# Editing an antibody Fv against EthD

The target is the ethyl tert-butyl ether degradation protein EthD, from Hypocreomycetidae.

Target sequence: MTTTVTVSYESGPKFDIDYYVTKHFAIVEEKWGPLGLLSWEVLQFDEGQQYQVQAILRWKSTEAFEAASANPVTQEVIADVANFTTAKPIFIKGKSAGASSAKL

Starting Fv, numbered sequentially along each chain: VH: QVQLQQPGAELVKPGASVKLSCKASGYDFDYYFMHWVKQRPGRGLEWIGRIIEIFGVTKYNEKFKSKATLTVDKPSSTAYMQLSSLTSEDSAVYYCARGNNENFAGMDYWGQGTTVTVSS VL: QAVVTQESALTTSPGETVTLTCRSSTGAVTDDNGPNWVQEKPDHLFTGLIGGTSNRFPGVPARFSGSLIGNKAALTITGAQTEDEAIYFCALKYNGVWVFGGGTKLTVL

The two are predicted to dock like this:
């Protein structure tokens, strides 16, 4: 069963969005793709909000994400955060509780 | 300079719960693991579990899965272990120990331990 | 239900080389078990020495080294000192679950 992990960054600190979307996510795909990461999407929020950026990560299973979190290659993903922000990533795991099957 | 500060003692009644704290300083709390270990006299050390602080991901020794709950409070750099439904078998010294996140290579810095006494 | 076994006690002298071992009931110890060596001194003073088989933690004296010897993890103290008198635990991980050995009391006379 697939699981979703959001990664949020608080507003205030500088955030290099171009590095994040291109260079950081190249590393994420290289390191976490083989471990069960299926897809990602990055949202850049409007000014004045509590959070400025959020990544939405789809994993093939909760077990895959938890194994990846303990894998030594994950240190390389986490260490790269300093290259685009001083904000700390906030990871929240969830399951889909509902979705529309058609446009509204 | 790395320090893990734990309260020295907790006296609790059977059937109650206790929440043990471990306040970290001298390093970037979010980028490490926190392990919890039980020591009883003559019984050696038992690993209870660990939490990967940045992800909130836990792993438990099966023996302790229904006994212990591991959490963190990142703003205060504090790890917690709640022990539930206490019995005399839970009387022990409980340590927190930092995981070295280089290759996830075990426990490097240890707290001084909290002595939990479960008495009627 | 792995059992991790260590010598219960060893005696050495200052300047001597001593090796402590750590055996797994499930088979040969490998790097996948991530052997971790921890020193206990009085009063409940625990210090990590070695992780990941051979990686010495920062600040640990160079006389401590970790390895795999035969089917066991090993902690070698090259040139033991009187302050090395302590109890030494090894821990091995099995699919992310750690198991401690019973500890070796090292006496330095």
């Amino acid at each position: 069963m697939t699981t979703t992990v959001t990664v949020s960054y608080e507003s205030g600190p500088k955030f290099d969005i171009d590095y994040y979307v291109t260079k950081h996510f190249a590393i994420v795909e290289e390191k976490w793709g083989p471990l069960g990461l299926l897809s990602w999407e990055v949202l850049q929020f409007d000014e004045g909000q509590q959070y400025q950026v959020q990544a939405i990560l789809r994993w093939k299973s909760t077990e895959a994400f938890e194994a990846a979190s303990a894998n030594p290659v994950t240190q390389e993903v986490i260490a790269d955060v300093a290259n685009f922000t001083t904000a700390k990533p906030i990871f929240i795991k969830g399951k889909s509780a509902g979705a529309s099957s058609a446009k509204l | 300079q790395v320090q893990l500060q734990q309260p020295g003692a907790e006296l609790v009644k059977p059937g109650a719960s206790v929440k043990l704290s471990c306040k970290a300083s001298g390093y970037d709390f979010d980028y490490y693991f926190m392990h919890w270990v039980k020591q009883r006299p003559g019984r050696g050390l038992e690993w209870i579990g660990r939490i990967i602080e940045i992800f909130g991901v836990t792993k438990y020794n099966e023996k302790f899965k229904s006994k212990a709950t591991l959490t963190v409070d990142k703003p205060s750099s504090t790890a917690y272990m709640q022990l539930s439904s206490l019995t005399s078998e839970d009387s022990a010294v409980y340590y927190c120990a930092r995981g070295n996140n280089e290759n996830f290579a075990g426990m490097d810095y240890w707290g001084q331990g909290t002595t939990v006494t479960v008495s009627s | 239900q792995a059992v991790v076994t260590q010598e219960s006690a060893l005696t050495t002298s200052p300047g001597e080389t001593v090796t402590l071992t750590c055996r797994s009931s499930t088979g040969a110890v490998t790097d996948d078990n991530g052997p971790n060596w921890v020193q206990e001194k009085p009063d409940h003073l625990f210090t990590g020495l070695i992780g990941g088989t051979s990686n010495r933690f920062p600040g640990v004296p160079a006389r401590f080294s970790g390895s795999l010897i035969g089917n066991k993890a090993a902690l070698t103290i090259t040139g033991a000192q009187t302050e090395d008198e302590a109890i030494y635990f090894c821990a091995l991980k099995y699919n992310g679950v750690w198991v401690f050995g019973g500890g070796t009391k090292l006496t330095v006379l």

All structures and effects on binding here are computed, and none has been tested experimentally.

## Round 1: heavy-chain Ile52Gly

With Ile52Gly, predicted binding is greatly reduced. In the parent, this CDR-H2 isoleucine rests against the target's helical Ser69 and Ala70, and the variant has no reliable docked structure. Glycine removes the side chain and loosens the backbone, so it may cost both packing and loop shape.

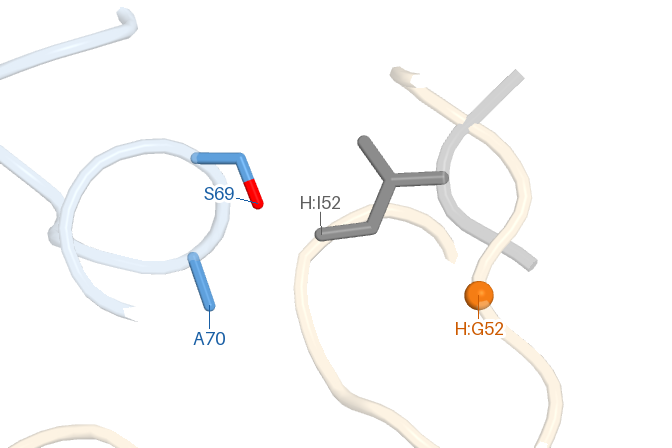
Heavy-chain Ile52Gly beside target Ser69 and Ala70, with the old side chain gray, the new one orange and target residues blue. The close-ups each come from a single predicted structure, whose polar contacts are dashed; the discussion ignores those that don't recur across predictions.

## Round 2: heavy-chain Val57Phe

The calculation strongly disfavors Val57Phe. Val57, also in CDR-H2, fits against target Phe65 and Glu66. With phenylalanine there, the complex cannot be modeled with confidence, perhaps because the ring needs more room than this helical surface offers.

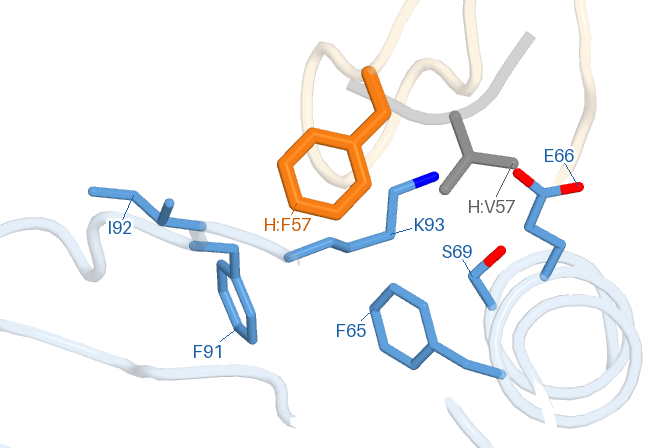
Heavy-chain Val57Phe near target Phe65, Glu66, Ser69 and Phe91.

## Round 3: heavy-chain Arg50Phe

Arg50Phe ranks far lower than the parent. This CDR-H2 arginine only grazes target Ala70, yet replacing it leaves the binding mode uncertain. So light a contact does not explain the result, though the arginine might support neighboring antibody loops.

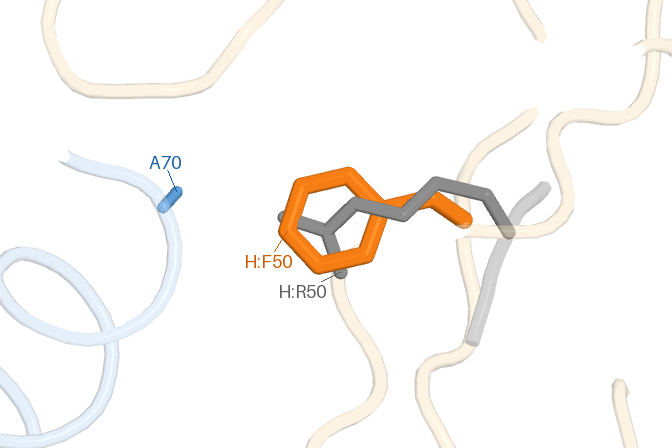
Heavy-chain Arg50Phe next to target Ala70.

## Round 4: heavy-chain Phe29Tyr + Asn101Phe

Phe29Tyr + Asn101Phe improves predicted binding and becomes the parent. Position 29, in CDR-H1, has no consistent target contact with either ring. In CDR-H3, Asn101 only brushed target Gln75, whereas Phe101 lies against Ala70, Pro72, Thr74 and Gln75. Heavy-chain Tyr31 also picks up target Ala79, and heavy-chain Phe33 reaches Ala70. The broader packing could explain the gain, but neither edit is tested alone.

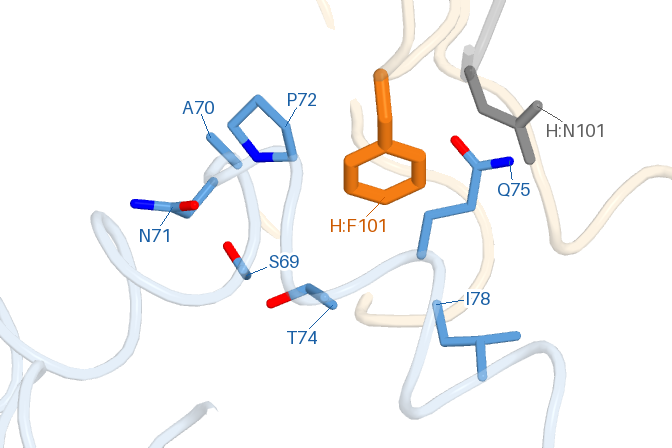
Heavy-chain Asn101Phe among target Ala70, Pro72, Thr74 and Gln75.

## Round 5: heavy-chain Tyr31Phe + Phe55Ile

Tyr31Phe + Phe55Ile underperforms by a wide margin in silico. In CDR-H1, Phe31 keeps the tyrosine's contacts with target Ile78 and Ala79. The larger change is in CDR-H2, where Phe55 nestled among target Trp32, Phe65, Ser69, Thr74, Ile78 and Phe91. Ile55 retains only Ser69 and Phe91.

Heavy-chain Asp28 also loses its salt bridge to target Lys88, and heavy-chain Ile54 loses touch with Phe91. Isoleucine probably fills this aromatic-rich patch poorly, although the missing hydroxyl at 31 may matter too.

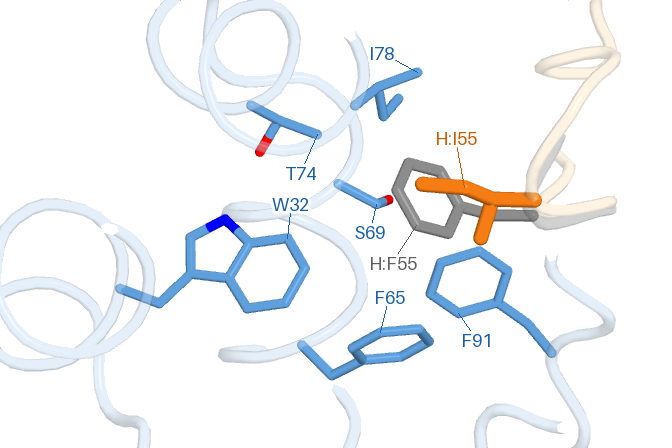
Heavy-chain Phe55Ile amid target Trp32, Phe65, Ser69, Thr74, Ile78 and Phe91.

## Round 6: heavy-chain Asp30Glu + Ile54Ala

Predicted binding falls sharply with Asp30Glu + Ile54Ala. The parent's Asp30, in CDR-H1, pairs with Lys88 on a target loop, while Ile54 in CDR-H2 covers target Ile78 and Phe91. No dependable complex emerges for the variant. Glutamate keeps the charge but lengthens its reach, and alanine strips away hydrophobic surface, so either could be responsible.

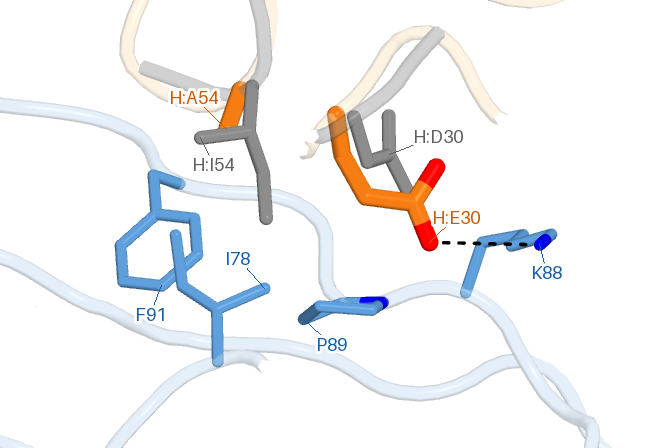
Heavy-chain Asp30Glu + Ile54Ala near target Ile78, Lys88, Pro89 and Phe91.

## Round 7: heavy-chain Ile52Met + Phe101Leu

Ile52Met + Phe101Leu is heavily disfavored by the calculation. It replaces the isoleucine on target Ser69 and Ala70 along with the ring on Ala70, Pro72, Thr74 and Gln75, and the docking becomes unreliable. Both new side chains are hydrophobic, which suggests that shape matters at one or both sites.

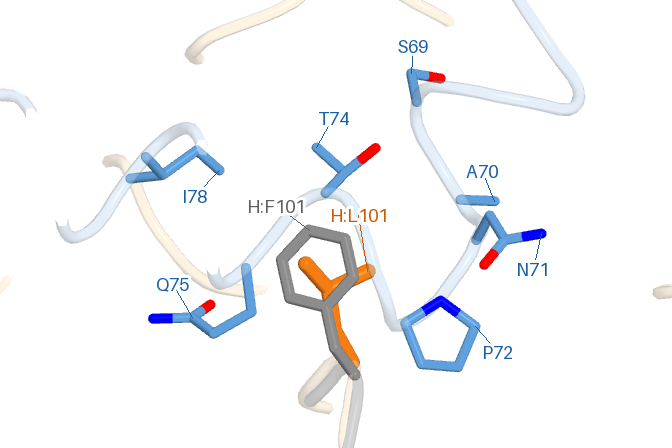
Heavy-chain Phe101Leu beside target Ala70, Pro72, Thr74 and Gln75.

## Round 8: heavy-chain Phe104Tyr

Phe104Tyr outperforms the parent in silico and is carried forward. Phe104, in CDR-H3, leaned on target Pro72, but Tyr104 makes no lasting target contact. Heavy-chain Tyr31 also lets go of Ala79. These contacts do not account for the gain, though a more polar ring may suit a position exposed to water.

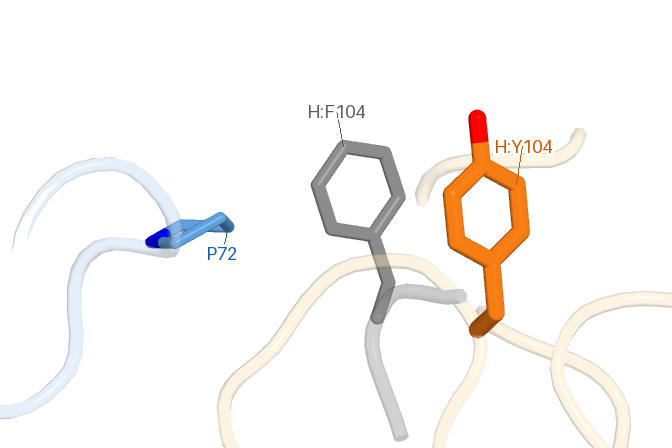
Heavy-chain Phe104Tyr near target Pro72.

## Round 9: heavy-chain Ile54Phe

Ile54Phe leaves predicted binding essentially unchanged, so the parent keeps its isoleucine. The ring preserves contact with target Ile78 and Phe91 and extends to Pro89. Elsewhere in the heavy chain, Lys74 hydrogen-bonds to the Pro89 backbone, Tyr31 regains Ala79, and Phe101 reaches Ile78. The site appears to accept a larger hydrophobe without rewarding the extra contacts.

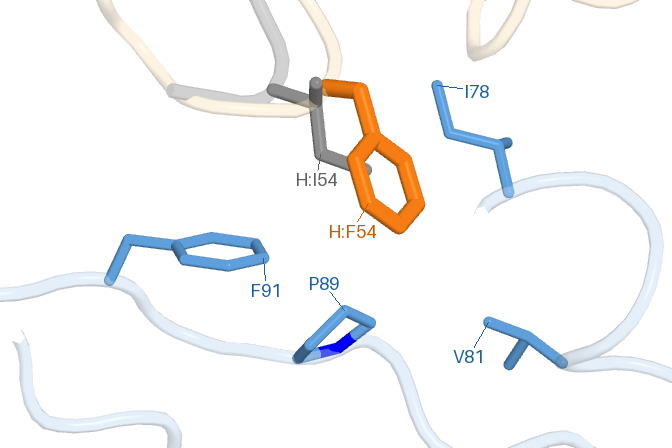
Heavy-chain Ile54Phe against target Ile78, Pro89 and Phe91.

## Round 10: heavy-chain Phe101Asn + light-chain Gly96Asp

Heavy-chain Phe101Asn + light-chain Gly96Asp ranks higher and becomes the new parent. By this stage, Phe101 only skims target Ser69, Asn71 and Gln75. The restored asparagine hydrogen-bonds to the backbone of Ala70 and sits against Pro72. In CDR-L3, Asp96 lightly touches Ala70, where glycine had no regular target contact.

A well-placed amide may be worth more than a loosely seated ring. Asn101 lacked this bond in the starting design, so its surroundings probably matter, and Asp96 may share the credit.

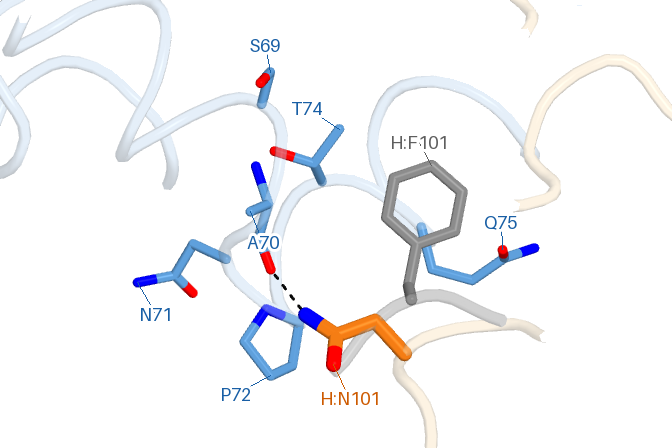
Heavy-chain Phe101Asn beside target Ser69, Ala70, Asn71, Pro72 and Gln75.

## Round 11: heavy-chain Phe55Gln + Asn101Leu

Phe55Gln + Asn101Leu brings a large drop in predicted binding, and the model finds no convincing placement for the antibody. Glutamine puts a polar amide where the ring met target Trp32, Phe65, Ile78 and Phe91. Leucine's side chain cannot reproduce the asparagine's hydrogen bond to Ala70. Either mismatch could contribute.

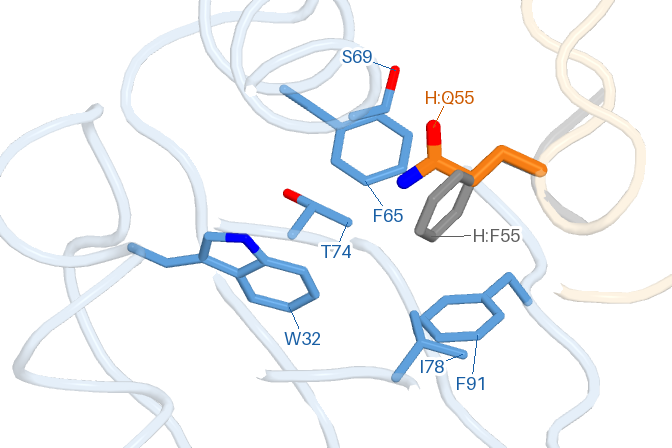
Heavy-chain Phe55Gln, laid onto the earlier design's pose, among target Trp32, Phe65, Ile78 and Phe91.

## Round 12: heavy-chain Asp28Pro

Asp28Pro ranks about level with the parent and is not adopted. The CDR-H1 aspartate forms a salt bridge with target Lys88, while proline has no persistent target contact. The bridge may add little, as is common for charge pairs exposed to water, or proline's rigidity may offset its loss.

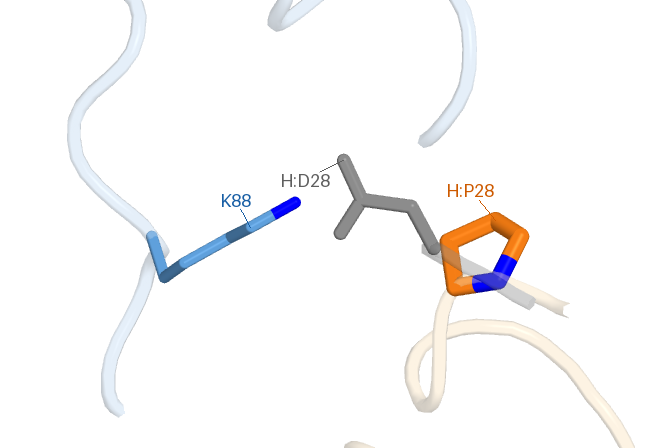
Heavy-chain Asp28Pro near target Lys88.

## Round 13: heavy-chain Tyr29Phe + Tyr31Arg

Predicted binding is reduced with Tyr29Phe + Tyr31Arg. Position 29 again makes no stable contact either way. In this parent, Tyr31 hydrogen-bonds to the backbone of target Ser69 and lies along Thr74, Gln75 and Ile78. Arg31 trades all of that for contact with Ala79. A flexible, charged side chain seems a poor substitute for the ring and hydroxyl, though the reversion at 29 could also play a part.

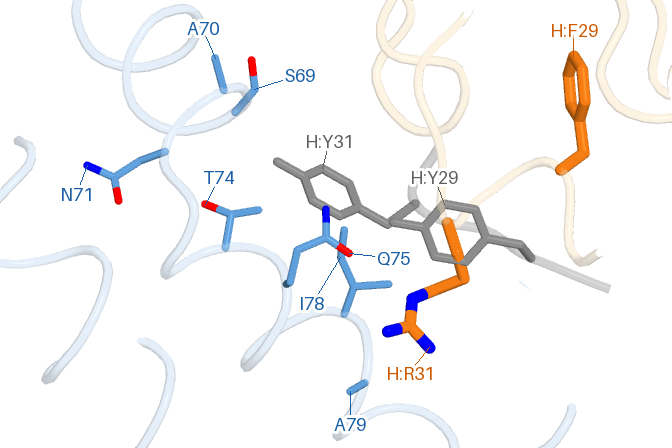
Heavy-chain Tyr31Arg + Tyr29Phe, shown with target Ser69, Thr74, Gln75, Ile78 and Ala79.

## Round 14: heavy-chain Glu102Gln

The calculation shows no clear preference for Glu102Gln, and the parent stays. Glu102, in CDR-H3, does not consistently reach the target. Glutamine hydrogen-bonds to the backbone of target Pro72 and rests on Pro72 and Gln75. Its amide can donate a bond that a carboxylate cannot, but that bond may simply replace one with water.

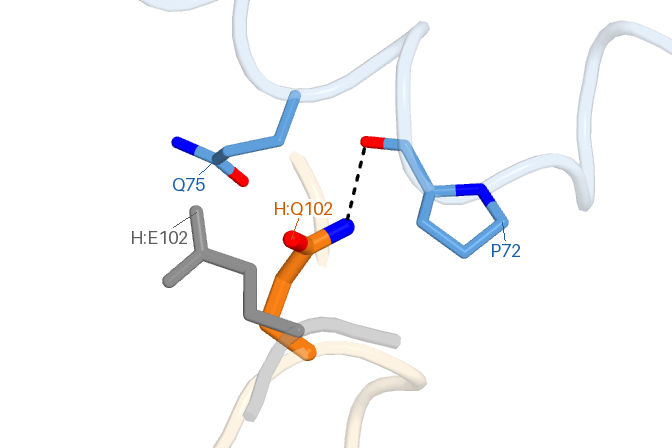
Heavy-chain Glu102Gln beside target Pro72 and Gln75.

## Round 15: heavy-chain Ile52Leu + Phe55Leu

Ile52Leu + Phe55Leu falls far below the parent in silico, without a trustworthy bound structure. Leucine shifts the branch point of the side chain facing target Ser69 and Ala70. It also removes the flat ring from the patch around Trp32, Phe65 and Phe91. Conservative as these edits look, CDR-H2 seems to need a close fit at one or both positions.

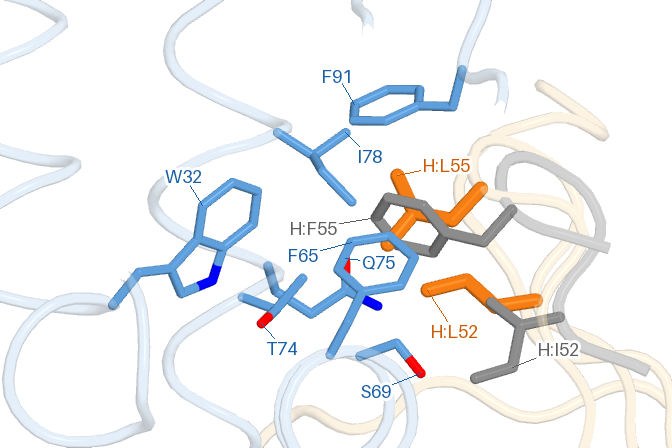
Heavy-chain Phe55Leu + Ile52Leu near target Trp32, Phe65, Ser69, Ile78 and Phe91.

## Round 16: heavy-chain Glu102Asp

With Glu102Asp, predicted binding is about the same, and the parent is retained. Neither acid holds a contact with the target, so shortening this side chain appears to matter little.

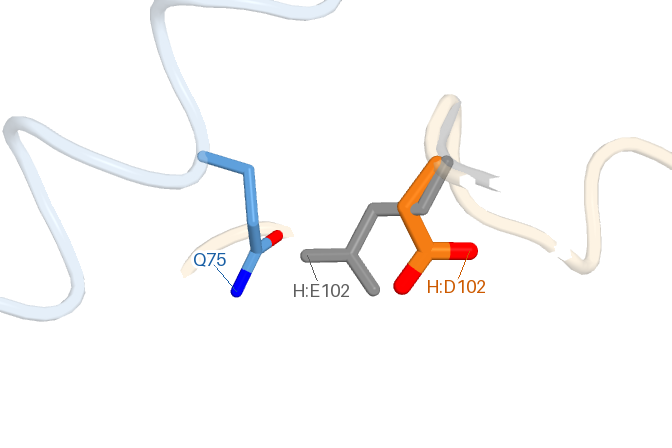
Heavy-chain Glu102Asp near target Gln75.

## The resulting design

The best design comes from round 10. It ranks far higher than the start in the calculation, and its interface is modeled with confidence. It carries heavy-chain Phe29Tyr + Phe104Tyr and light-chain Gly96Asp, with heavy-chain position 101 back at asparagine.

Final sequence: VH: QVQLQQPGAELVKPGASVKLSCKASGYDYDYYFMHWVKQRPGRGLEWIGRIIEIFGVTKYNEKFKSKATLTVDKPSSTAYMQLSSLTSEDSAVYYCARGNNENYAGMDYWGQGTTVTVSS VL: QAVVTQESALTTSPGETVTLTCRSSTGAVTDDNGPNWVQEKPDHLFTGLIGGTSNRFPGVPARFSGSLIGNKAALTITGAQTEDEAIYFCALKYNDVWVFGGGTKLTVL

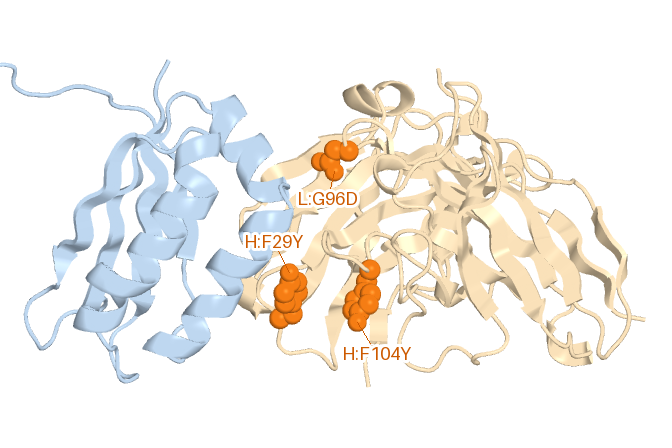
The final complex, with the target pale blue, the binder pale orange and side chains that differ from the start as orange spheres.

## What EthD wants from a binder

The predictions favor a closely fitted, hydrophobic CDR-H2. Heavy-chain Phe55 sets an aromatic ring among target Trp32, Phe65, Ile78 and Phe91, and every variant replacing it ranks far lower, though each carries a second edit. Around it, the calculation prefers isoleucine at 52 against Ser69 and Ala70, compact valine at 57 against Phe65 and Glu66, and a sizable hydrophobe at 54, where isoleucine and phenylalanine both serve.

Alongside this core, the favored design hydrogen-bonds to the target's backbone, through heavy-chain Tyr31 to Ser69 and Asn101 to Ala70. Heavy-chain 102 is permissive among the polar residues tried, and the salt bridge from Asp28 to target Lys88 appears dispensable.

The predictions argue against glycine at heavy-chain 52, a bulky ring at 57 and swapping Arg50 for phenylalanine. They also caution against judging edits by contacts alone: added contacts at heavy-chain 54 and 102 bring no clear computed benefit, while Tyr104 is favored despite giving one up.